Nanobody variants against arsenate reductase

Target, arsenate reductase from Pseudomonadota: MTMILYGISNCDTVKKARRWLDEQGVAYRFHDVRKDGLDAVRLQGWIDALGWEKLLNKAGTTFRKLPEAQKEGLDAASAKALMLDQPAMIRRPVVEAGGDVSVGFSAADWQARFAA

Starting nanobody, numbered sequentially along the chain: DVQLVESGGGLVQAGGSLRLSCAASGYKFRFRFVYWGRQAPGKGREWVSGISFDGRDTAYASSVKGRFTISRDNAKNTLYLQMNNLKPEDTALYYCAKRKSNLSDTFDYWGQGTQVTVSS

Predicted starting complex, target first:
Amino acid sequence: MTMILYGISNCDTVKKARRWLDEQGVAYRFHDVRKDGLDAVRLQGWIDALGWEKLLNKAGTTFRKLPEAQKEGLDAASAKALMLDQPAMIRRPVVEAGGDVSVGFSAADWQARFAA
Amino acid sequence: DVQLVESGGGLVQAGGSLRLSCAASGYKFRFRFVYWGRQAPGKGREWVSGISFDGRDTAYASSVKGRFTISRDNAKNTLYLQMNNLKPEDTALYYCAKRKSNLSDTFDYWGQGTQVTVSS
Repeated sequence: MTMILYGISNCDTVKKARRWLDEQGVAYRFHDVRKDGLDAVRLQGWIDALGWEKLLNKAGTTFRKLPEAQKEGLDAASAKALMLDQPAMIRRPVVEAGGDVSVGFSAADWQARFAA
Repeated sequence: DVQLVESGGGLVQAGGSLRLSCAASGYKFRFRFVYWGRQAPGKGREWVSGISFDGRDTAYASSVKGRFTISRDNAKNTLYLQMNNLKPEDTALYYCAKRKSNLSDTFDYWGQGTQVTVSS
């Protein structure tokens, strides 16, 4: 049984999520996708479970700076390539817990799943 | 309701061994750090050993390191303490405990404890 948070440690949303877990006494492991890397097999597993559209952060500066040709005609394969090349484009945190995967922080959802 | 129920204590001669168990219920045991503490007669509570939620990291008080082994079985919601080479100074009420938060040194729940008595 695992509890792993993936993200970037200096990201405000990741810091808020980790603070929430710490205040609730919920233990977890943290993996910084930029410092520690992210393998393609793991990212494919997230895409299979969530869809690439939920994972790719099109609103962030990293995505918006891409050449226009790279932003058009996106599919699972091209989105995966972008996210592997620049993990900052992955929405965060991604949570792996008990065989399930999710993206984003929700205190209400996490209360029911982890803190109860 | 959160419950922590210790068992496995008893009377044992110095040099002997005991294995303590702590059955947890009423909360998400698999997502929590859990600890063993003890309280000798006339003394305050003393931290003995802790184990991470996934069992990968363990820590021990210097007085028990090398003699005690902490473990957990998350499928059974159970914490264990294997105590070897017991000494009279190990005589205490042993209890398992759950922290209030990851940021606090205070416990919010602990069990009634199980008595360990080590005779010379």

All structures and effects on binding described here were computed, and none was measured in an experiment.

1. The first step paired R32M in CDR1 with S101L in CDR3, and predicted affinity fell sharply. In the starting baseline, binder R32 hydrogen-bonded to the backbone of target Q24 and G25, while binder S101 only grazed target D22, E23 and G25. The variant could not be placed reliably on the target. Methionine cannot replace arginine's side-chain hydrogen bonds, a plausible cause, though this step did not separate the two swaps.

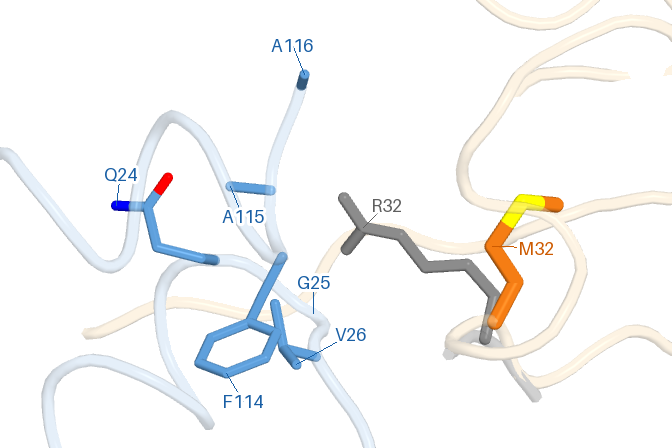
R32M overlaid on the baseline pose near target Q24, G25 and F114, with the old side chain gray, the new one orange and target residues blue. Here and below, any dashes link polar atoms that lie close in one sampled model; the description keeps to bonds found in a majority of the models.

2. Swapping N102Y in CDR3 caused a large decrease in predicted affinity. Binder N102 had nestled against target D22 and G25, hydrogen-bonding to D22 and the backbone of target V26, with a further main-chain bond to D22. No dependable binding mode emerged with tyrosine. Its long ring probably cannot fit where a short amide reached these polar groups.

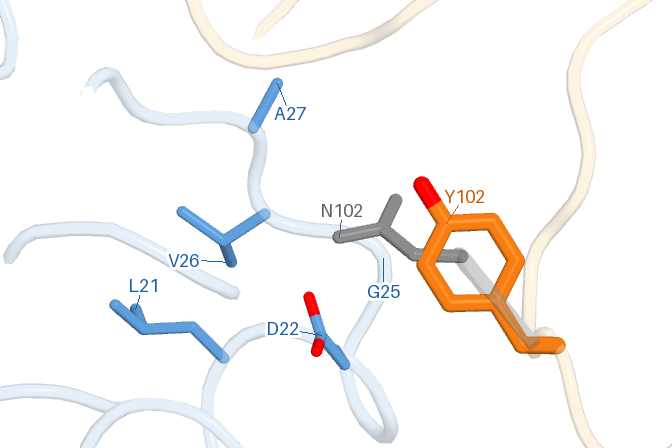
N102Y superimposed on the baseline pose beside target D22, G25 and V26.

3. Two CDR2 swaps, F53M and R56E, together lowered predicted affinity steeply. Binder F53 had rested against target M3, A27, Y28 and R29, and binder R56 lay against that same arginine despite their shared positive charge. Glutamate might seem a better partner for target R29, but the variant's placement was too uncertain to show a new salt bridge. Any electrostatic benefit may have been outweighed by lost packing.

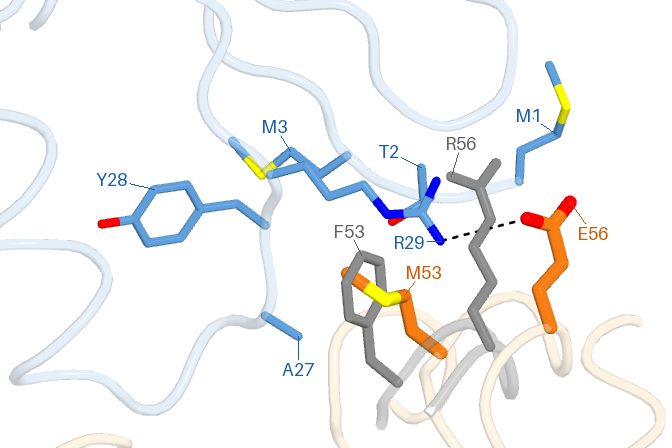
F53M and R56E with target M3, A27, Y28 and R29.

4. With S52V in CDR2, predicted affinity dropped far below the baseline. Binder S52 had formed a hydrogen bond with target R29. Valine has no hydroxyl to accept that bond and adds a branched, nonpolar group beside a charged partner. Either could explain why the variant had no well-defined position on the target.

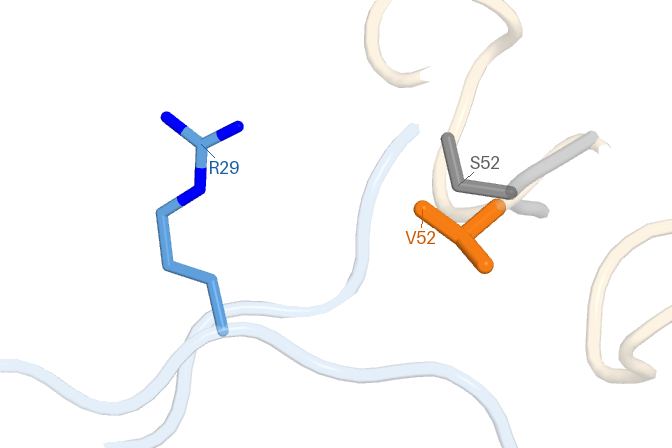
S52V next to target R29.

5. The next step combined F53L and D54G in CDR2. Predicted affinity decreased greatly. The pair removed both the binder ring that covered target M3 and A27 through R29 and the carboxylate that formed a salt bridge with target R29. Glycine may also have loosened the loop, but no trustworthy complex was available to distinguish these effects.

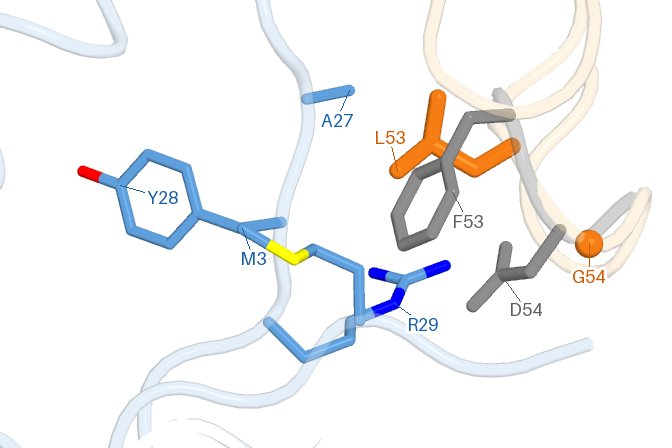
F53L and D54G laid over the baseline pose, with target M3, A27, Y28 and R29.

6. R32F, alone in CDR1, cut predicted affinity heavily. Binder R32 had donated hydrogen bonds to the backbone of target Q24 and G25, where a helix gives way to a loop. Phenylalanine has no side-chain donor, and its variant found no convincing fit. This suggests that the site needs polar bonding that hydrophobic bulk cannot replace.

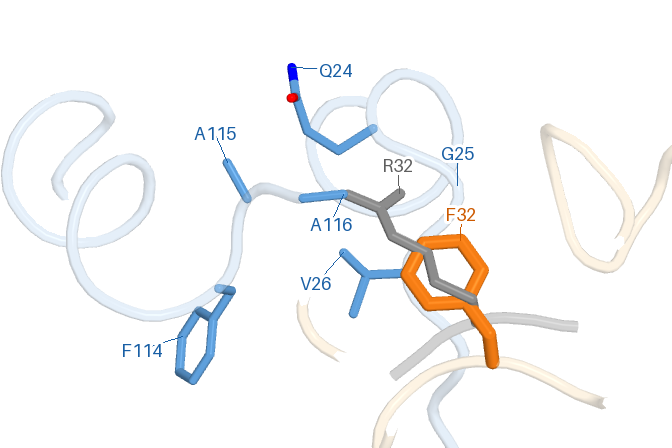
R32F near target Q24, G25, V26 and F114.

7. A large loss of predicted affinity followed S52Q in CDR2. Glutamine could in principle hydrogen-bond to target R29 as binder S52 did, yet the complex was no longer modelled with confidence. Taken with the valine result, this suggests that the position needs a side chain that is small as well as polar.

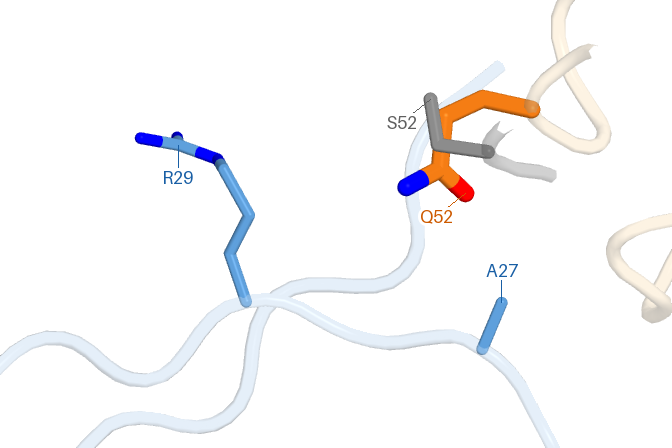
S52Q alongside target A27 and R29.

8. When F53L was made by itself in CDR2, predicted affinity decreased sharply. The swap was therefore damaging even without D54G, which left the cost of that glycine unknown. Leucine is hydrophobic, but probably cannot reproduce the broad, flat contact of binder F53 with target M3, A27, Y28 and R29. Its own contacts could not be assigned reliably.

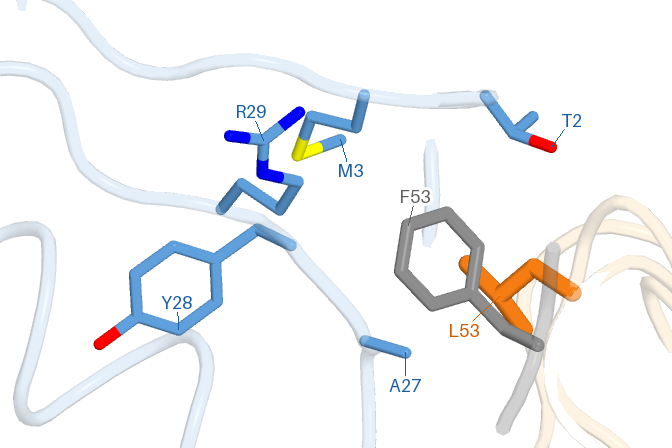
F53L facing target M3, A27, Y28 and R29.

9. Y27E in CDR1 came with F53D in CDR2, and predicted affinity decreased. Binder Y27 had only brushed target A116, so losing the extensive packing of binder F53 seems the likelier cause, although neither swap was isolated. With no settled pose for the variant, the contacts do not explain why this decline was milder than that of F53L.

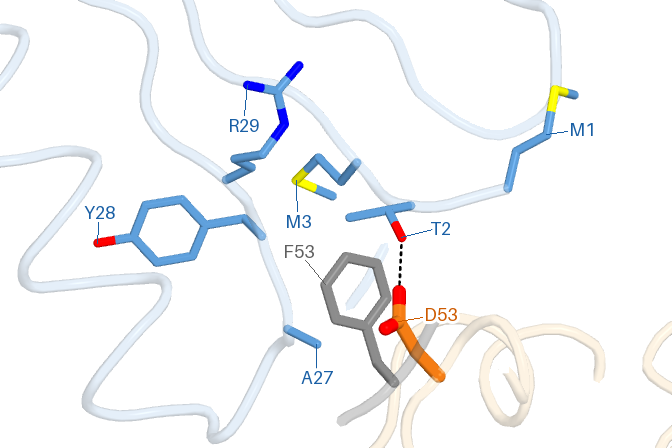
F53D with target M3, A27, Y28 and R29.

10. The CDR1 swap F31V left predicted affinity much lower. Binder F31 had sat against a hydrophobic cluster of target M3, V26 and F114, while its main chain hydrogen-bonded to that of target A27. The valine variant gave no credible bound arrangement. Its shorter side chain probably cannot span the cluster, which might also unsettle the backbone bond.

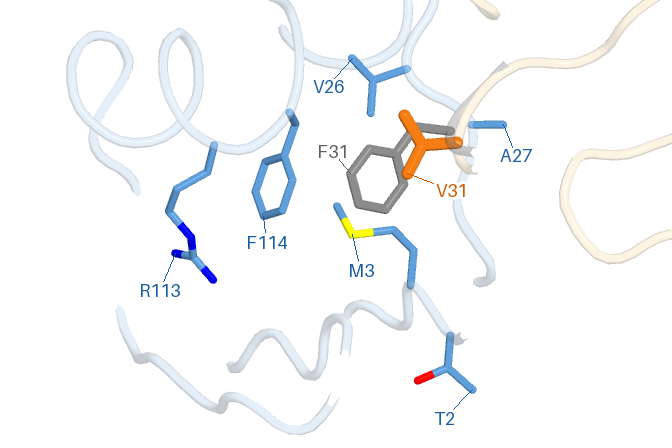
F31V overlaid on the baseline pose among target M3, V26, A27 and F114.

11. R32Y in CDR1 produced a steep decrease in predicted affinity. Tyrosine offers a hydroxyl donor, but no reliable complex showed it replacing the bonds from binder R32 to the backbone of target Q24 and G25. Like methionine and phenylalanine, it is uncharged, which suggests that these backbone carbonyls favor a flexible, positively charged donor.

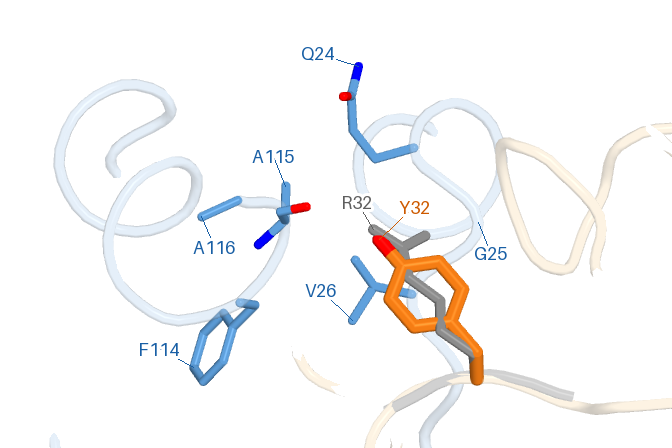
R32Y superimposed on the baseline pose near target Q24, G25 and F114.

12. With V34M in CDR1, predicted affinity increased, and the variant became the baseline. Neither valine nor methionine at binder position 34 made a persistent contact with the target, and nearby binder F31 lost its contact with target V26. The contacts therefore do not explain the gain. Methionine might alter packing within the nanobody and so adjust how its loops are presented.

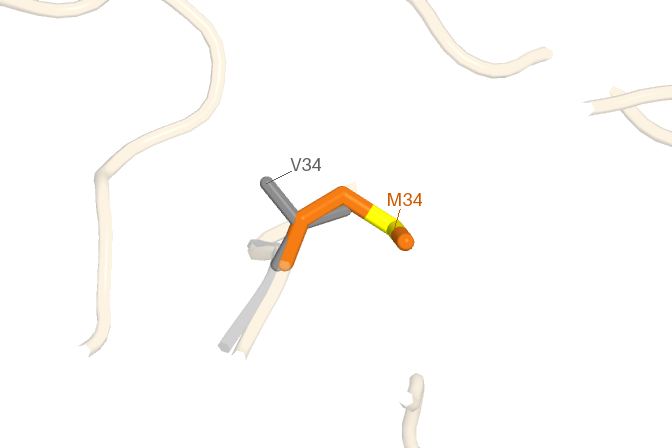
V34M in the nanobody, with no target residue close enough to be drawn.

13. Adding R30F in CDR1 and D105K in CDR3 raised predicted affinity, and both swaps joined V34M in the baseline. Binder R30 had made no lasting target contact, whereas F30 lay against target M1 and T2. Binder F31 also regained its contact with target V26. Binder position 105 had no steady partner on the target before or after. The added packing at the target's N-terminus is an appealing explanation, but an indirect contribution from the charge reversal cannot be excluded.

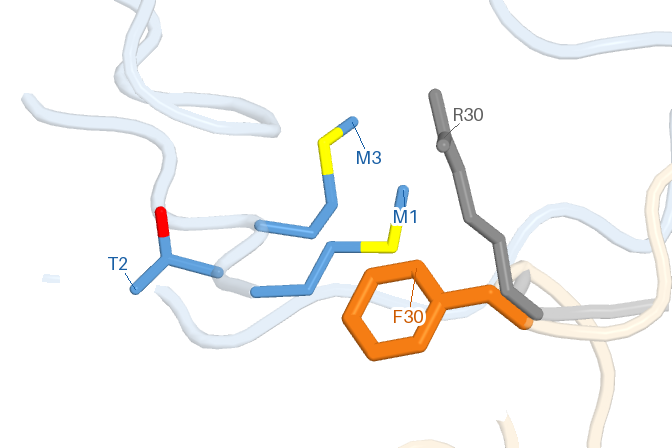
R30F beside target M1, T2 and M3.

14. D57Q in CDR2 and S101H in CDR3 together sent predicted affinity far below the new baseline. There, binder D57 formed a salt bridge with target R29, while binder S101 hydrogen-bonded to the backbone of target D22 and touched target E23. Glutamine removes the charge, and histidine may crowd the end of the helix, as leucine may have in step 1. The variant's pose was unresolved, and either swap could have been responsible.

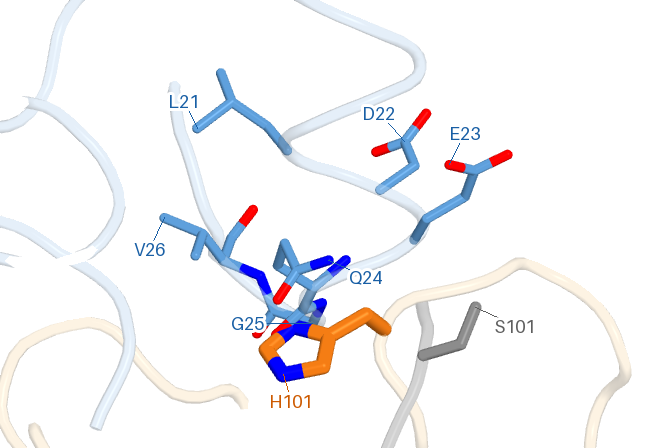
S101H laid over the baseline pose near target D22, E23 and G25.

15. Predicted affinity decreased with R32K in CDR1. In the baseline, binder R32 now bridged the backbones of target G25 and F114. Lysine kept the packing and hydrogen bond at G25, but bonded to the backbone of target Q24 in place of F114. Keeping a positive donor may explain why the loss was smaller than with the uncharged replacements, while arginine's wider head seems better able to link the two target segments.

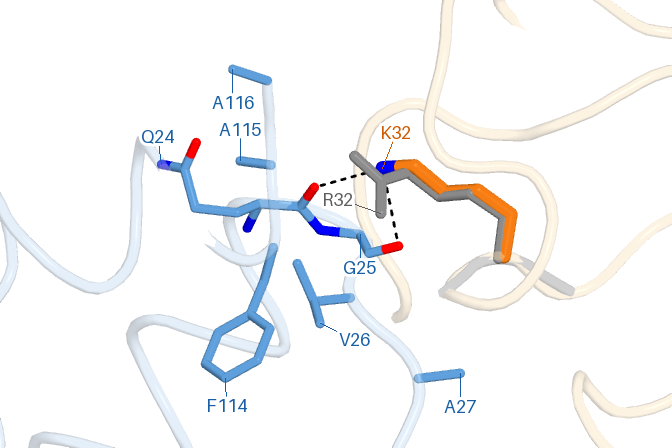
R32K with target Q24, G25 and F114.

16. The swap F33N in CDR1 increased predicted affinity and was kept. Binder F33 had leaned on target A27, whereas asparagine made only glancing contact with it. Reduced contact does not by itself explain the improvement. Perhaps a smaller, polar side chain let neighbouring binder residues settle more comfortably.

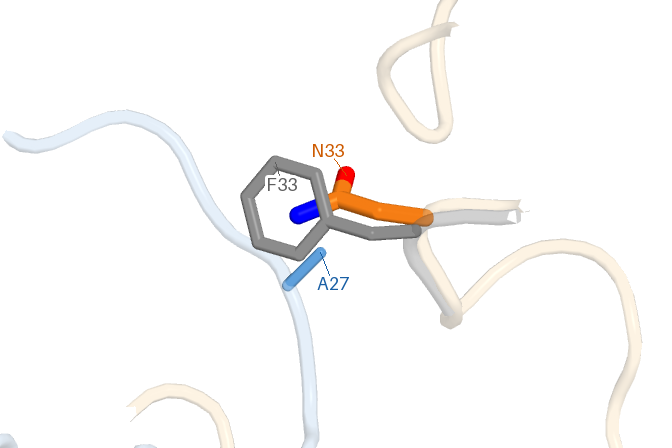
F33N next to target A27.

The best design carried R30F, F33N, V34M and D105K. Its predicted affinity was far higher than that of the start, and its interface was modelled with confidence.

Final nanobody: DVQLVESGGGLVQAGGSLRLSCAASGYKFFFRNMYWGRQAPGKGREWVSGISFDGRDTAYASSVKGRFTISRDNAKNTLYLQMNNLKPEDTALYYCAKRKSNLSKTFDYWGQGTQVTVSS

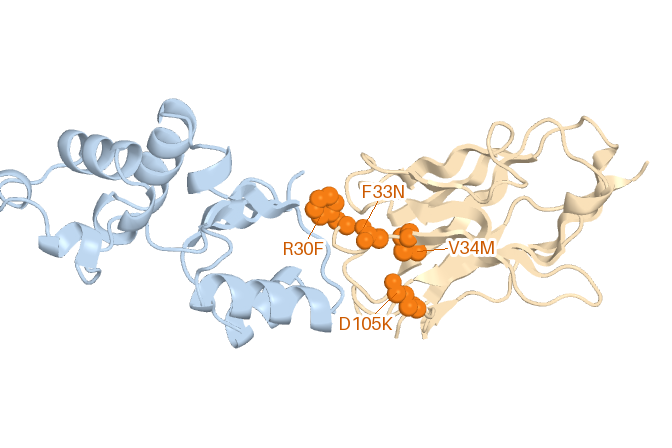
The whole final complex, with the target pale blue, the nanobody pale orange and the side chains that differ from the start as orange spheres.

The predictions favor a binder that combines aromatic packing with closely fitted polar contacts. Phenylalanine suits binder position 31, against target M3, V26 and F114, and position 53, against target M3 and A27 through R29. Binder F30 extends this surface over target M1 through M3, although its benefit was seen only together with D105K. Binder K28 adds contact with target R113 and F114, but was never varied.

Around target R29, the favored arrangement is a small hydroxyl at binder position 52, supported by salt bridges from binder D54 and D57, whose individual contributions were not isolated. Along target D22 through V26, the models prefer a short amide at binder position 102, flanked by S101 and L103, and arginine at binder position 32, which also reaches the backbone of target F114. Asparagine at binder position 33 and methionine at 34 are favored for reasons the contacts leave open.

To preserve predicted affinity, avoid trading the binder's rings at 31 and 53 for aliphatic side chains, enlarging its residues at 52 or 102, or replacing R32, especially with an uncharged residue.